# Minibinder substitutions against a Frankia polyketide cyclase/dehydrase

The binder covered a largely hydrophobic surface of a Frankia polyketide cyclase/dehydrase, where a helix, several strands and their neighbouring loops met. The structures and outcomes described here were computed, not measured, and real binding may differ.

Target sequence: MPQVSDDLVTDRPIEAVFDFAATAGHWPRWHPAARRVEGAVDRPARLGDRILEQVTVAGVDNTVTWTIVDCERPQRLAFTTDVDAGQVRIGYALAALADGRTRFRRTVDFPDLGPAFADAMRAQSVEGLANLARLLAEGGADPAPAAAADPVG

Starting 66-residue minibinder: MKLEYTPAFKKIVKEVGEILRKKPGMKNLTQEEVAKKVLFLFQIFGGSVDPFLIKKSLEAVKKASQ

The two are predicted to dock like this:
């Protein structure tokens, strides 16, 4: 029920932005905390894909399973996981702007865990998206790797 | 890893703990168990697990909303 949502705008084409953000193998490059991902990580995600994320918190190893529950390339992707507190849903929504730029919106729906938790979520969501915006500005979503990704279609 | 309980992080842990302890099977969560769950949630969202950075981020959000 509680939600945070943040936008960035980039000069990169919508398909390149989608394919970069939707390829879980790239998540460690723009998410602030270190992580490892396994599964359908070497291509843009598709509906029904499962992505395993390995995290260590205070000396405890956890595996989070993300399931892709909505996908319409290049416009949107959504994925969910269940945690002890409830369900978490992350959604990407992209739009080609009239001036040829791309707007990327990241939305996180998370369990109601009180106002201080929600405030912290908003602060950290902004940090993660700022990293992505910086990486894209530096050419991190360069379409040139598309030749290596041709067959996924 | 040692957990450091800044005032901002303590407030988060207290509020989250009150909510989680109402759930079936979670009545007896300790403060440290709640803190670990909070840090886990921040990490899966790509956020910081450093309580001092959490405090600074919250202060920045409050300042920006004034």
């Amino acid at each position: 029920m509680p939600q945070v949502s943040d936008d960035l705008v980039t000069d990169r084409p919508i398909e390149a932005v989608f394919d970069f953000a939707a390829t879980a193998g790239h998540w460690p490059r723009w998410h602030p905390a270190a992580r490892r991902v396994e599964g359908a990580v070497d291509r843009p995600a598709r509906l029904g894909d499962r992505i395993l994320e390995q995290v260590t918190v205070a000396g405890v190893d956890n595996t989070v399973t993300w399931t892709i529950v909505d996908c319409e390339r290049p416009q949107r992707l959504a994925f969910t996981t269940d945690v002890d507190a409830g369900q978490v849903r992350i959604g990407y929504a992209l739009a080609a702007l009239a001036d040829g730029r791309t707007r990327f919106r990241r939305t996180v729906d998370f369990p109601d865990l009180g106002p201080a938790f929600a405030d912290a979520m908003r602060a950290q969501s902004v940090e993660g998206l700022a990293n992505l915006a910086r990486l894209l500005a530096e050419g991190g979503a360069d379409p040139a790797p598309a030749a290596a990704a041709d067959p996924v279609g | 890893m040692k957990l450091e309980y800044t005032p901002a992080f303590k407030k988060i842990v207290k509020e989250v703990g009150e909510i989680l302890r109402k759930k079936p099977g979670m009545k007896n969560l300790t403060q440290e168990e709640v803190a670990k769950k909070v840090l886990f949630l921040f990490q899966i969202f790509g956020g910081s697990v450093d309580p001092f950075l959490i405090k600074k981020s919250l202060e920045a959000v409050k300042k920006a909303s004034q």

Each mutant was made from the current lead, the best design up to that point. All substitutions were in the binder.

## Ile12Trp, Lys36Ile, Gly47His

Ile12Trp, Lys36Ile and Gly47His made binding far less likely than for the starting design, by the model. Ile12 had rested on target Ala116 and Phe117, and Lys36 on target Ala58, while Gly47 had only grazed the surface. The larger tryptophan or histidine may have crowded the interface, but the mutant could not be placed reliably.

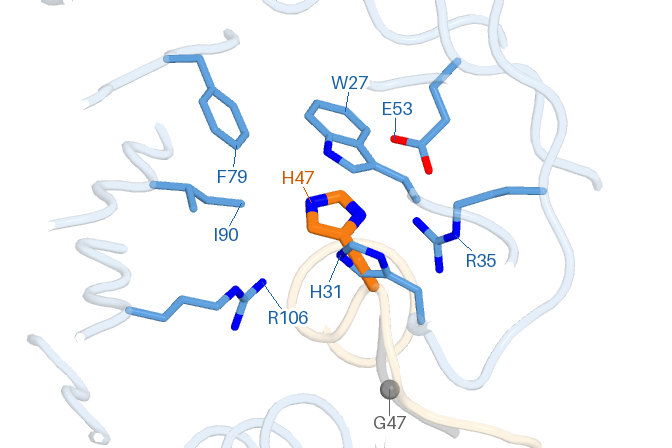
Gly47His laid onto the earlier pose near target His31, Arg35 and Arg106, with the old residue gray, the new orange and the target's blue. Only one of the repeated predictions is pictured each time, with dashes for its possible hydrogen bonds; the text counts only contacts that most of the models share.

## Ile12Val, Ile44Leu, Phe45Leu

With Ile12Val, Ile44Leu and Phe45Leu, the model found binding more likely, and this mutant became the current lead. In the binder's second helix, Leu44 settled against target Val64 and Trp66, which isoleucine had only brushed, suggesting a better-fitting shape. Leu45 gave up target Phe110 and Phe117 but kept Val88, Val108, Met121 and its backbone hydrogen bond to Arg106. Val12 retained isoleucine's partners.

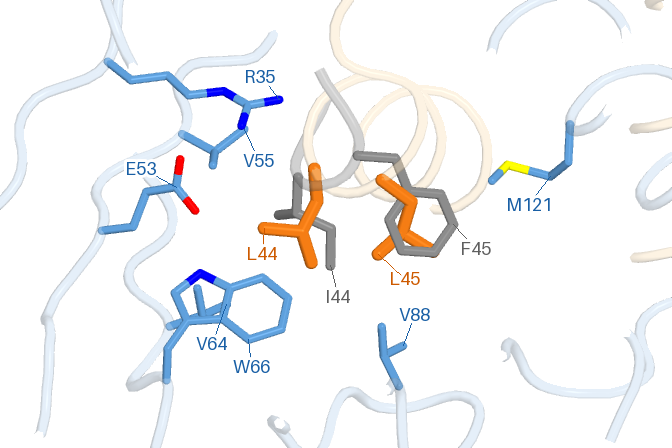
Phe45Leu and Ile44Leu among target Val64, Trp66, Val88 and Met121.

## Val12Ile, Leu41Glu, Leu45Phe, Val49Ala

The mutant carrying Val12Ile, Leu41Glu, Leu45Phe and Val49Ala was predicted to be far less likely to bind than the current lead. Ile12 and Phe45 made their original contacts, and Ala49 lost target Gln124. Glu41 lay where leucine had, against target Val83 and Phe117, where burying a charge was probably costly.

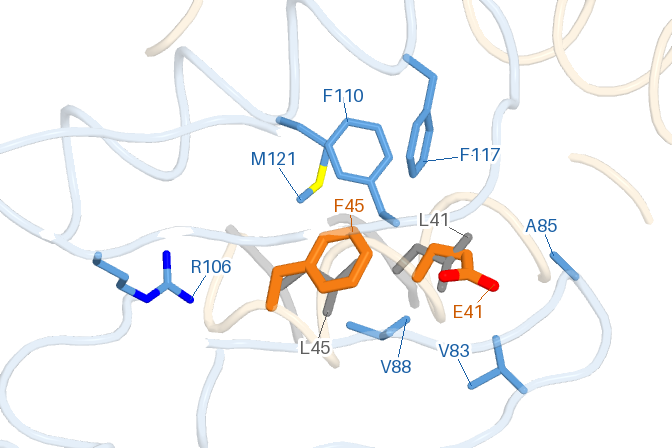
Leu45Phe and Leu41Glu beside target Val83, Phe110 and Phe117.

## Val16Met, Phe42Tyr, Leu44Tyr

After Val16Met, Phe42Tyr and Leu44Tyr, modelled binding was much less likely. Val16 and Phe42 had shared target Phe117, and Leu44 had met target Val64 and Trp66. No dependable pose emerged; tyrosine hydroxyls may have suited these nonpolar sites poorly.

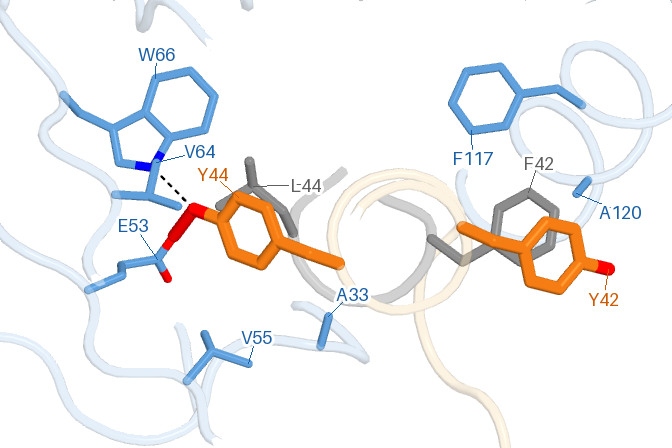
Leu44Tyr and Phe42Tyr with target Val64, Trp66 and Phe117.

## Val16Ile, Leu44Ile, Pro51Ile

Val16Ile, Leu44Ile and Pro51Ile sharply lowered the predicted likelihood of binding. Ile16 kept valine's partners, but Ile44 lost target Trp66 and Ile51 lost target Ala33. Binder Glu15 and Val38 also parted from target Pro115 and Phe117, respectively, suggesting looser packing beyond the substituted sites.

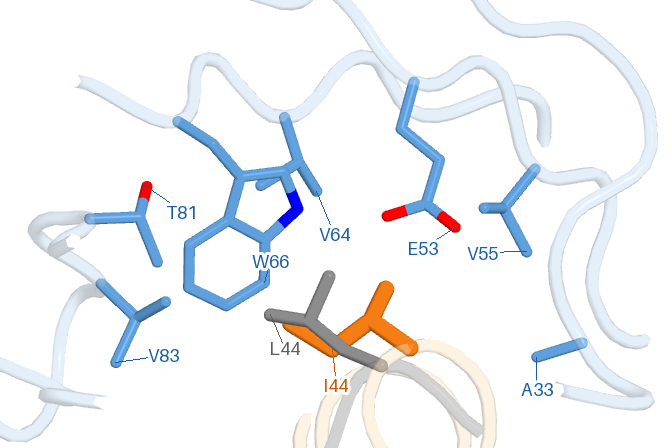
Leu44Ile near target Val55, Val64 and Trp66.

## Lys23His, Phe40Leu, Pro51Glu

Combining Lys23His, Phe40Leu and Pro51Glu left the design less likely to bind, by the model. The binder sat differently: Phe40 had covered target Val55, Val57, Asn62, Val64 and Val83, whereas Leu40 met target Ala85, Val88 and Leu113. His23 reached target Pro115, and Glu51 had no lasting partner. The aromatic ring may have helped set the earlier orientation.

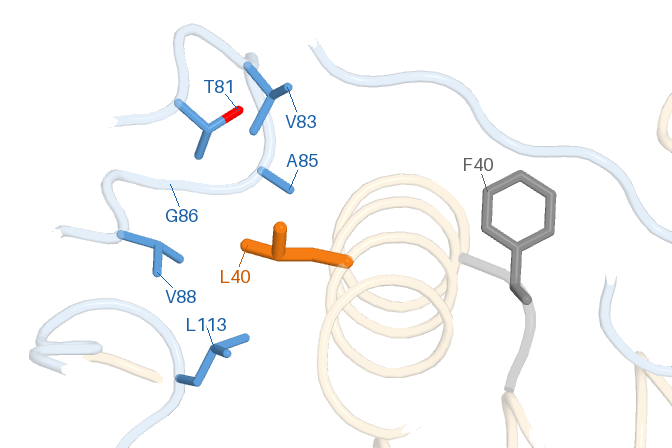
Phe40Leu near target Ala85, Val88 and Leu113, with the old binder laid onto the new pose.

## Glu15Asp, Val38Leu, Leu41Gly, Ser48Gly

The model rated the Glu15Asp, Val38Leu, Leu41Gly and Ser48Gly mutant far less likely to bind. Its placement was uncertain. Glu15 and Ser48 had hydrogen-bonded to the target backbone at Ala116 and Gln124, while Val38 and Leu41 had pressed on target Phe117. Gly41 removed a hydrophobic side chain and may also have destabilised the binder's helix.

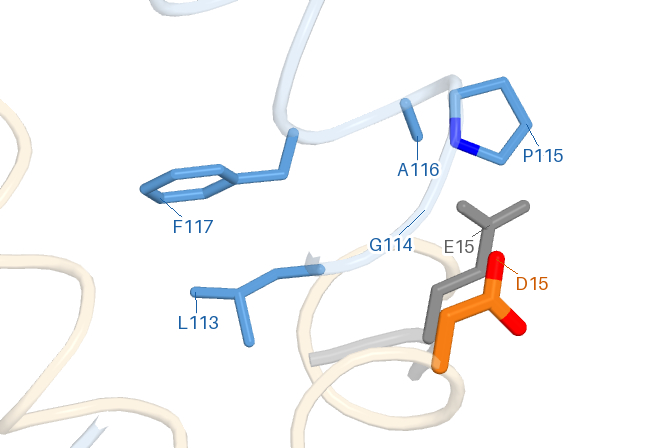
Glu15Asp beside target Pro115 and Ala116.

## Ile19Met, Leu20Gln, Phe42Tyr, Leu44Tyr

With Ile19Met, Leu20Gln, Phe42Tyr and Leu44Tyr, binding was expected to be far less likely. Ile19 and Leu20, in the binder's first helix, had both touched target Leu113. This tyrosine pair again came with no reliable pose, which cast suspicion on it without isolating either substitution.

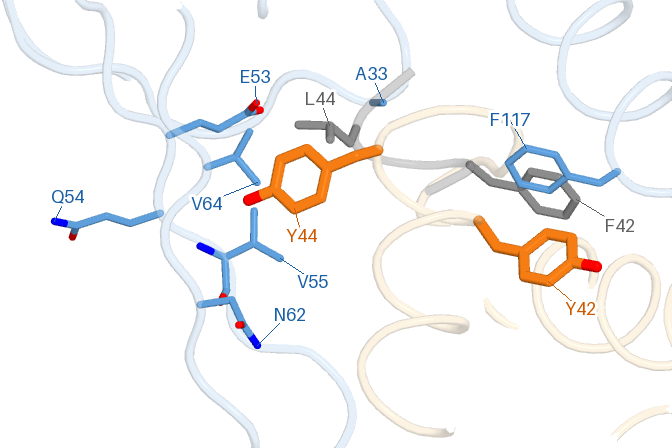
Leu44Tyr and Phe42Tyr near target Val55, Val64 and Phe117.

## Phe40Tyr, Leu41Phe, Phe42Trp

Phe40Tyr, Leu41Phe and Phe42Trp gave a mutant less likely to bind in the model. Tyr40 kept target Val55 and Asn62 but lost Val57, Val64 and Val83. Phe41 added target Leu113, and Trp42 held phenylalanine's contacts. Reduced packing on the target's strands perhaps outweighed the gains.

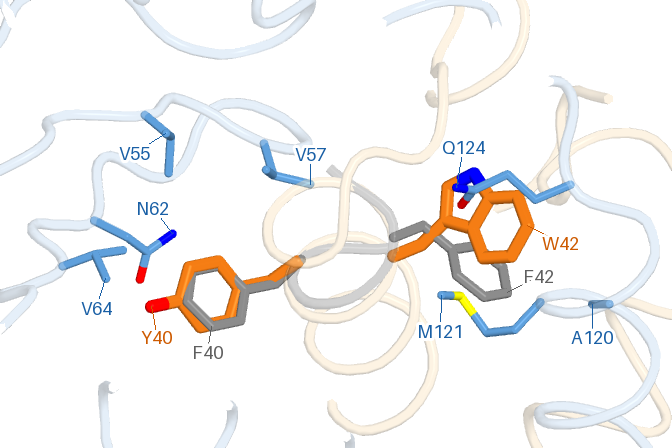
Phe40Tyr and Phe42Trp with target Val55, Asn62 and Met121.

## Met1Ser, Ile19Val, Gly47Val, Lys56Glu

Met1Ser, Ile19Val, Gly47Val and Lys56Glu made predicted binding more likely, and the mutant took over as the current lead. In the loop after the binder's second helix, Gly47 had skimmed target His31, Pro32 and Arg35; Val47 instead lay against target Met121 and Gln124. That added packing plausibly helped, though it was not tested alone. Ser1 lost target Ala120, Val19 kept target Leu113, and position 56 still made no lasting contact.

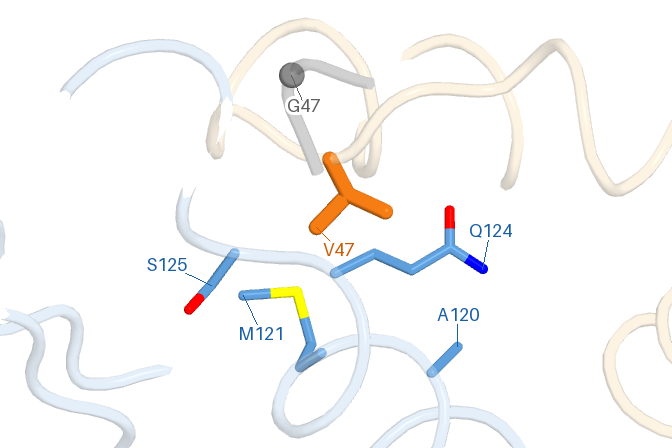
Gly47Val near target Met121 and Gln124, with the old binder laid onto the new pose.

## Glu15Leu, Leu39Met, Phe42Tyr, Leu45Tyr

Against the new lead, Glu15Leu, Leu39Met, Phe42Tyr and Leu45Tyr made binding far less likely, by the model. No trustworthy pose was found. Leu15 could not form glutamate's hydrogen bond to target Ala116, and both tyrosines added polarity at positions that had touched target Met121; either change might have contributed.

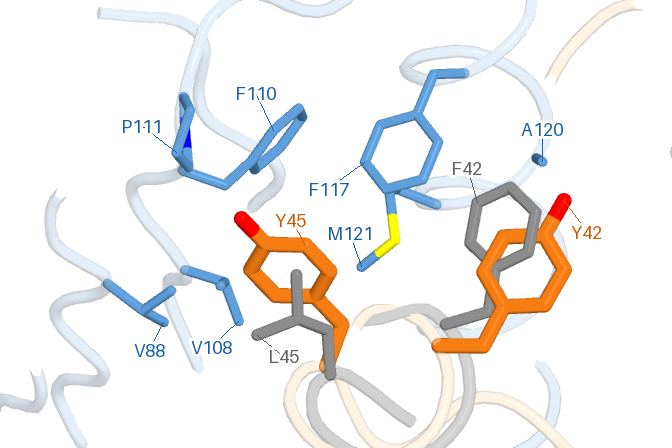
Leu45Tyr and Phe42Tyr among target Val88, Phe117 and Met121.

## Lys11Ala, Leu20Met, Ser48Thr, Phe52Arg

Introducing Lys11Ala, Leu20Met, Ser48Thr and Phe52Arg lowered the computed likelihood of binding. Thr48 gained a hydrogen bond to the backbone of target Gln124, and Met20 added target Asp84. However, Ala11 scarcely reached target Ala116, and Arg52 lost phenylalanine's hold on target Ala120 and Gln124. The losses apparently mattered more.

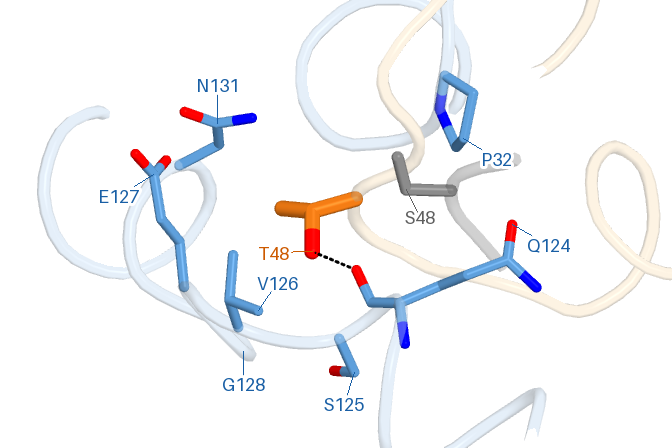
Ser48Thr near target Gln124 and Glu127, with the old binder laid onto the new pose.

## Lys11Val, Leu44Gly, Leu45Phe

The Lys11Val, Leu44Gly and Leu45Phe mutant was much less likely to bind, according to the model. Gly44 lost target Val64 and Trp66, probably leaving a gap. Phe45 reached target Trp66 but left Val108, and Val11 only brushed target Ala116.

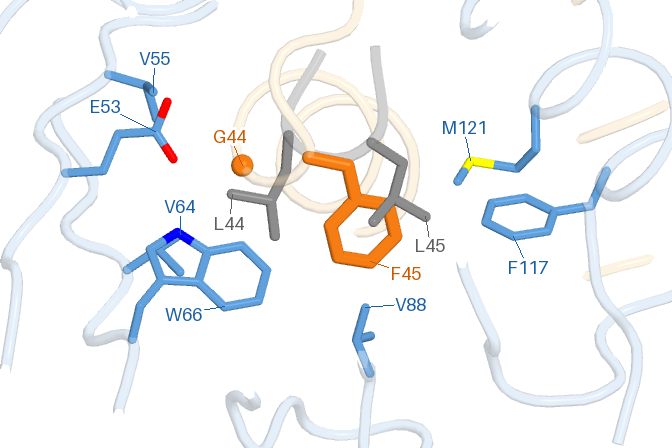
Leu45Phe and Leu44Gly beside target Val64, Trp66 and Val88.

## Val19Ile, Leu44Ile, Phe52Glu

With Val19Ile, Leu44Ile and Phe52Glu, the model judged binding less likely. Ile19 kept target Leu113, but Glu52 let go of target Ala120 and Gln124. Ile44 traded target Trp66 for Val55, again suggesting that branching near the backbone suited this site less than leucine's shape.

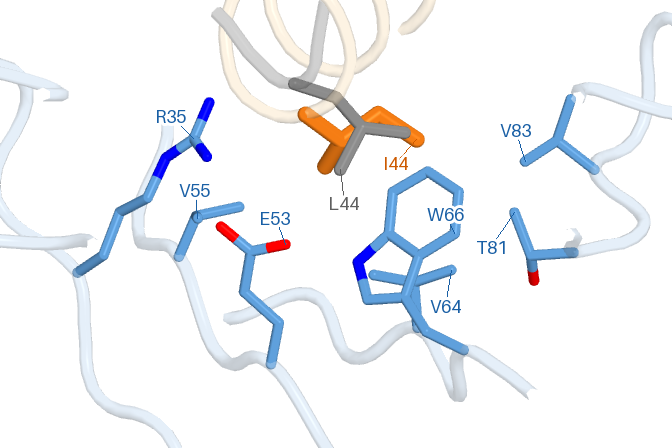
Leu44Ile with target Val55, Val64 and Trp66.

## Leu39Lys, Phe42Leu, Ser48Thr

Leu39Lys, Phe42Leu and Ser48Thr greatly reduced the modelled chance of binding. The binder shifted, and although Lys39 met target Val57, Leu42 lost target Phe117, Ala120 and Met121. Binder Gln43 also lost its backbone hydrogen bond to target Arg35. The ring of Phe42 may have steadied the pose.

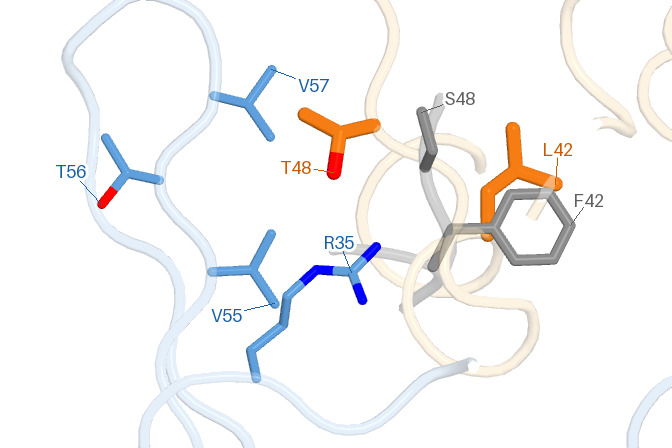
Phe42Leu and Ser48Thr with target Arg35 and Val57, the old binder laid onto the new pose.

## Val12Gly, Leu41Thr, Phe42Pro, Phe52Val

For Val12Gly, Leu41Thr, Phe42Pro and Phe52Val, binding was predicted to be far less likely. The mutant's position remained unresolved. Val12, Leu41 and Phe42 had all gathered around target Phe117, so that cluster was probably dismantled, and proline may have distorted the binder's second helix.

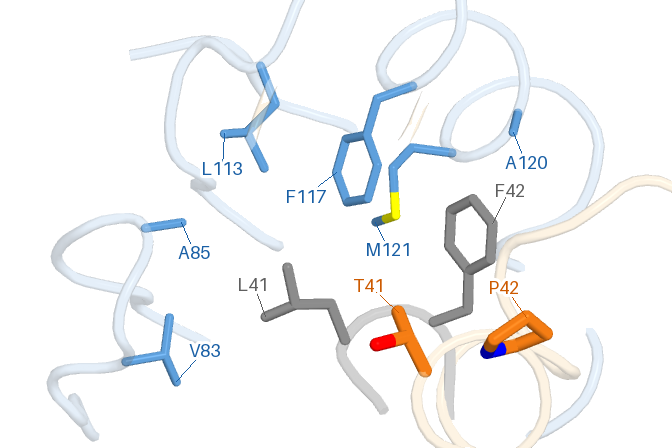
Phe42Pro and Leu41Thr laid onto the earlier pose near target Val83, Phe117 and Met121.

## Glu15Met, Phe42Leu, Leu45Tyr

Glu15Met, Phe42Leu and Leu45Tyr produced a design far less likely to bind, by the model. Met15 lost the hydrogen bond to target Ala116, while Tyr45 left target Val88 and hydrogen-bonded to target Asp6. Leu42 kept phenylalanine's partners this time, but the binder again shifted, separating its Leu41 from target Val83. The longer tyrosine may have contributed to that displacement.

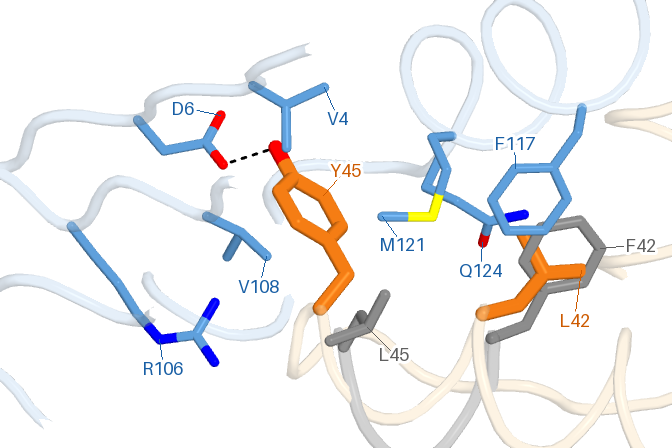
Leu45Tyr and Phe42Leu with target Asp6, Phe117 and Met121.

## Leu39Met, Leu41Gln, Phe52Ala

After Leu39Met, Leu41Gln and Phe52Ala, the model considered binding much less likely. Met39 leaned on target Val57, and Ala52 lost target Ala120 and Gln124. Gln41 stayed against target Val83 and Phe117, suggesting that even an uncharged polar group was unwelcome there.

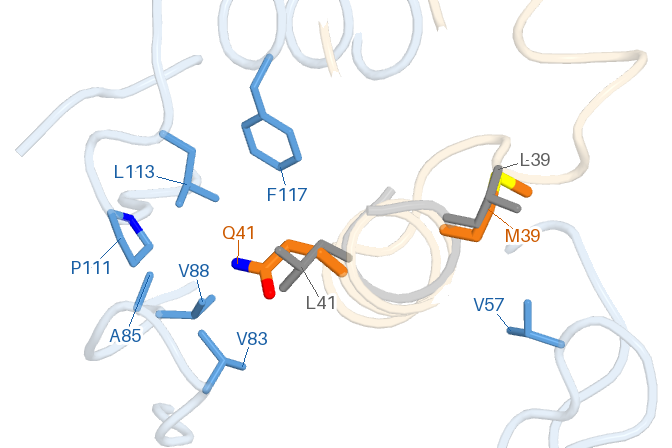
Leu41Gln and Leu39Met beside target Val57, Val83 and Phe117.

## The final design

The best design carried Met1Ser, Ile12Val, Ile19Val, Ile44Leu, Phe45Leu, Gly47Val and Lys56Glu. By the model, it was far more likely to bind than the start, and its interface was predicted with confidence.

Final sequence: SKLEYTPAFKKVVKEVGEVLRKKPGMKNLTQEEVAKKVLFLFQLLGVSVDPFLIKESLEAVKKASQ

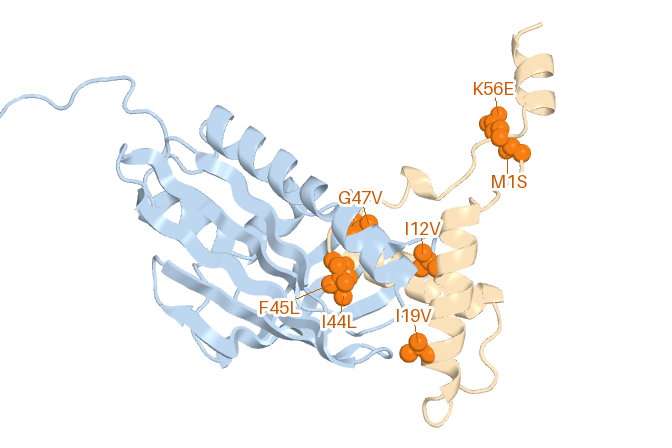
The final complex, with the target pale blue, the binder pale orange and side chains differing from the start as orange spheres.

## What the predictions favored

The predictions favored a closely fitted hydrophobic second helix in the binder, although substitutions always came in groups, so individual preferences remained inferences. Phenylalanine suited position 40, over target Val55, Asn62 and Val64, and position 42, against target Phe117, Ala120 and Met121. Leucine suited position 41 on target Val83 and Phe117, position 44 on target Val64 and Trp66, and position 45 among target Val88, Val108 and Met121.

Around this core, the favored binder had valines at 12, 16 and 19 along target Leu113 to Phe117, and nonpolar Val47 and Phe52 against the target helix. Its polar links were Glu15 to the backbone of target Ala116, a salt bridge from Lys37 to target Asp84, and backbone hydrogen bonds from Gln43 and Leu45 to target Arg35 and Arg106.

The predictions disfavored mutants with polar residues or glycine at 41, tyrosine at 42, 44 or 45, or any tested replacement of Glu15, Phe40, Phe42, Leu44 or Phe52. Extra bulk or a new hydrogen bond did not appear to repay the loss of well-fitted nonpolar packing.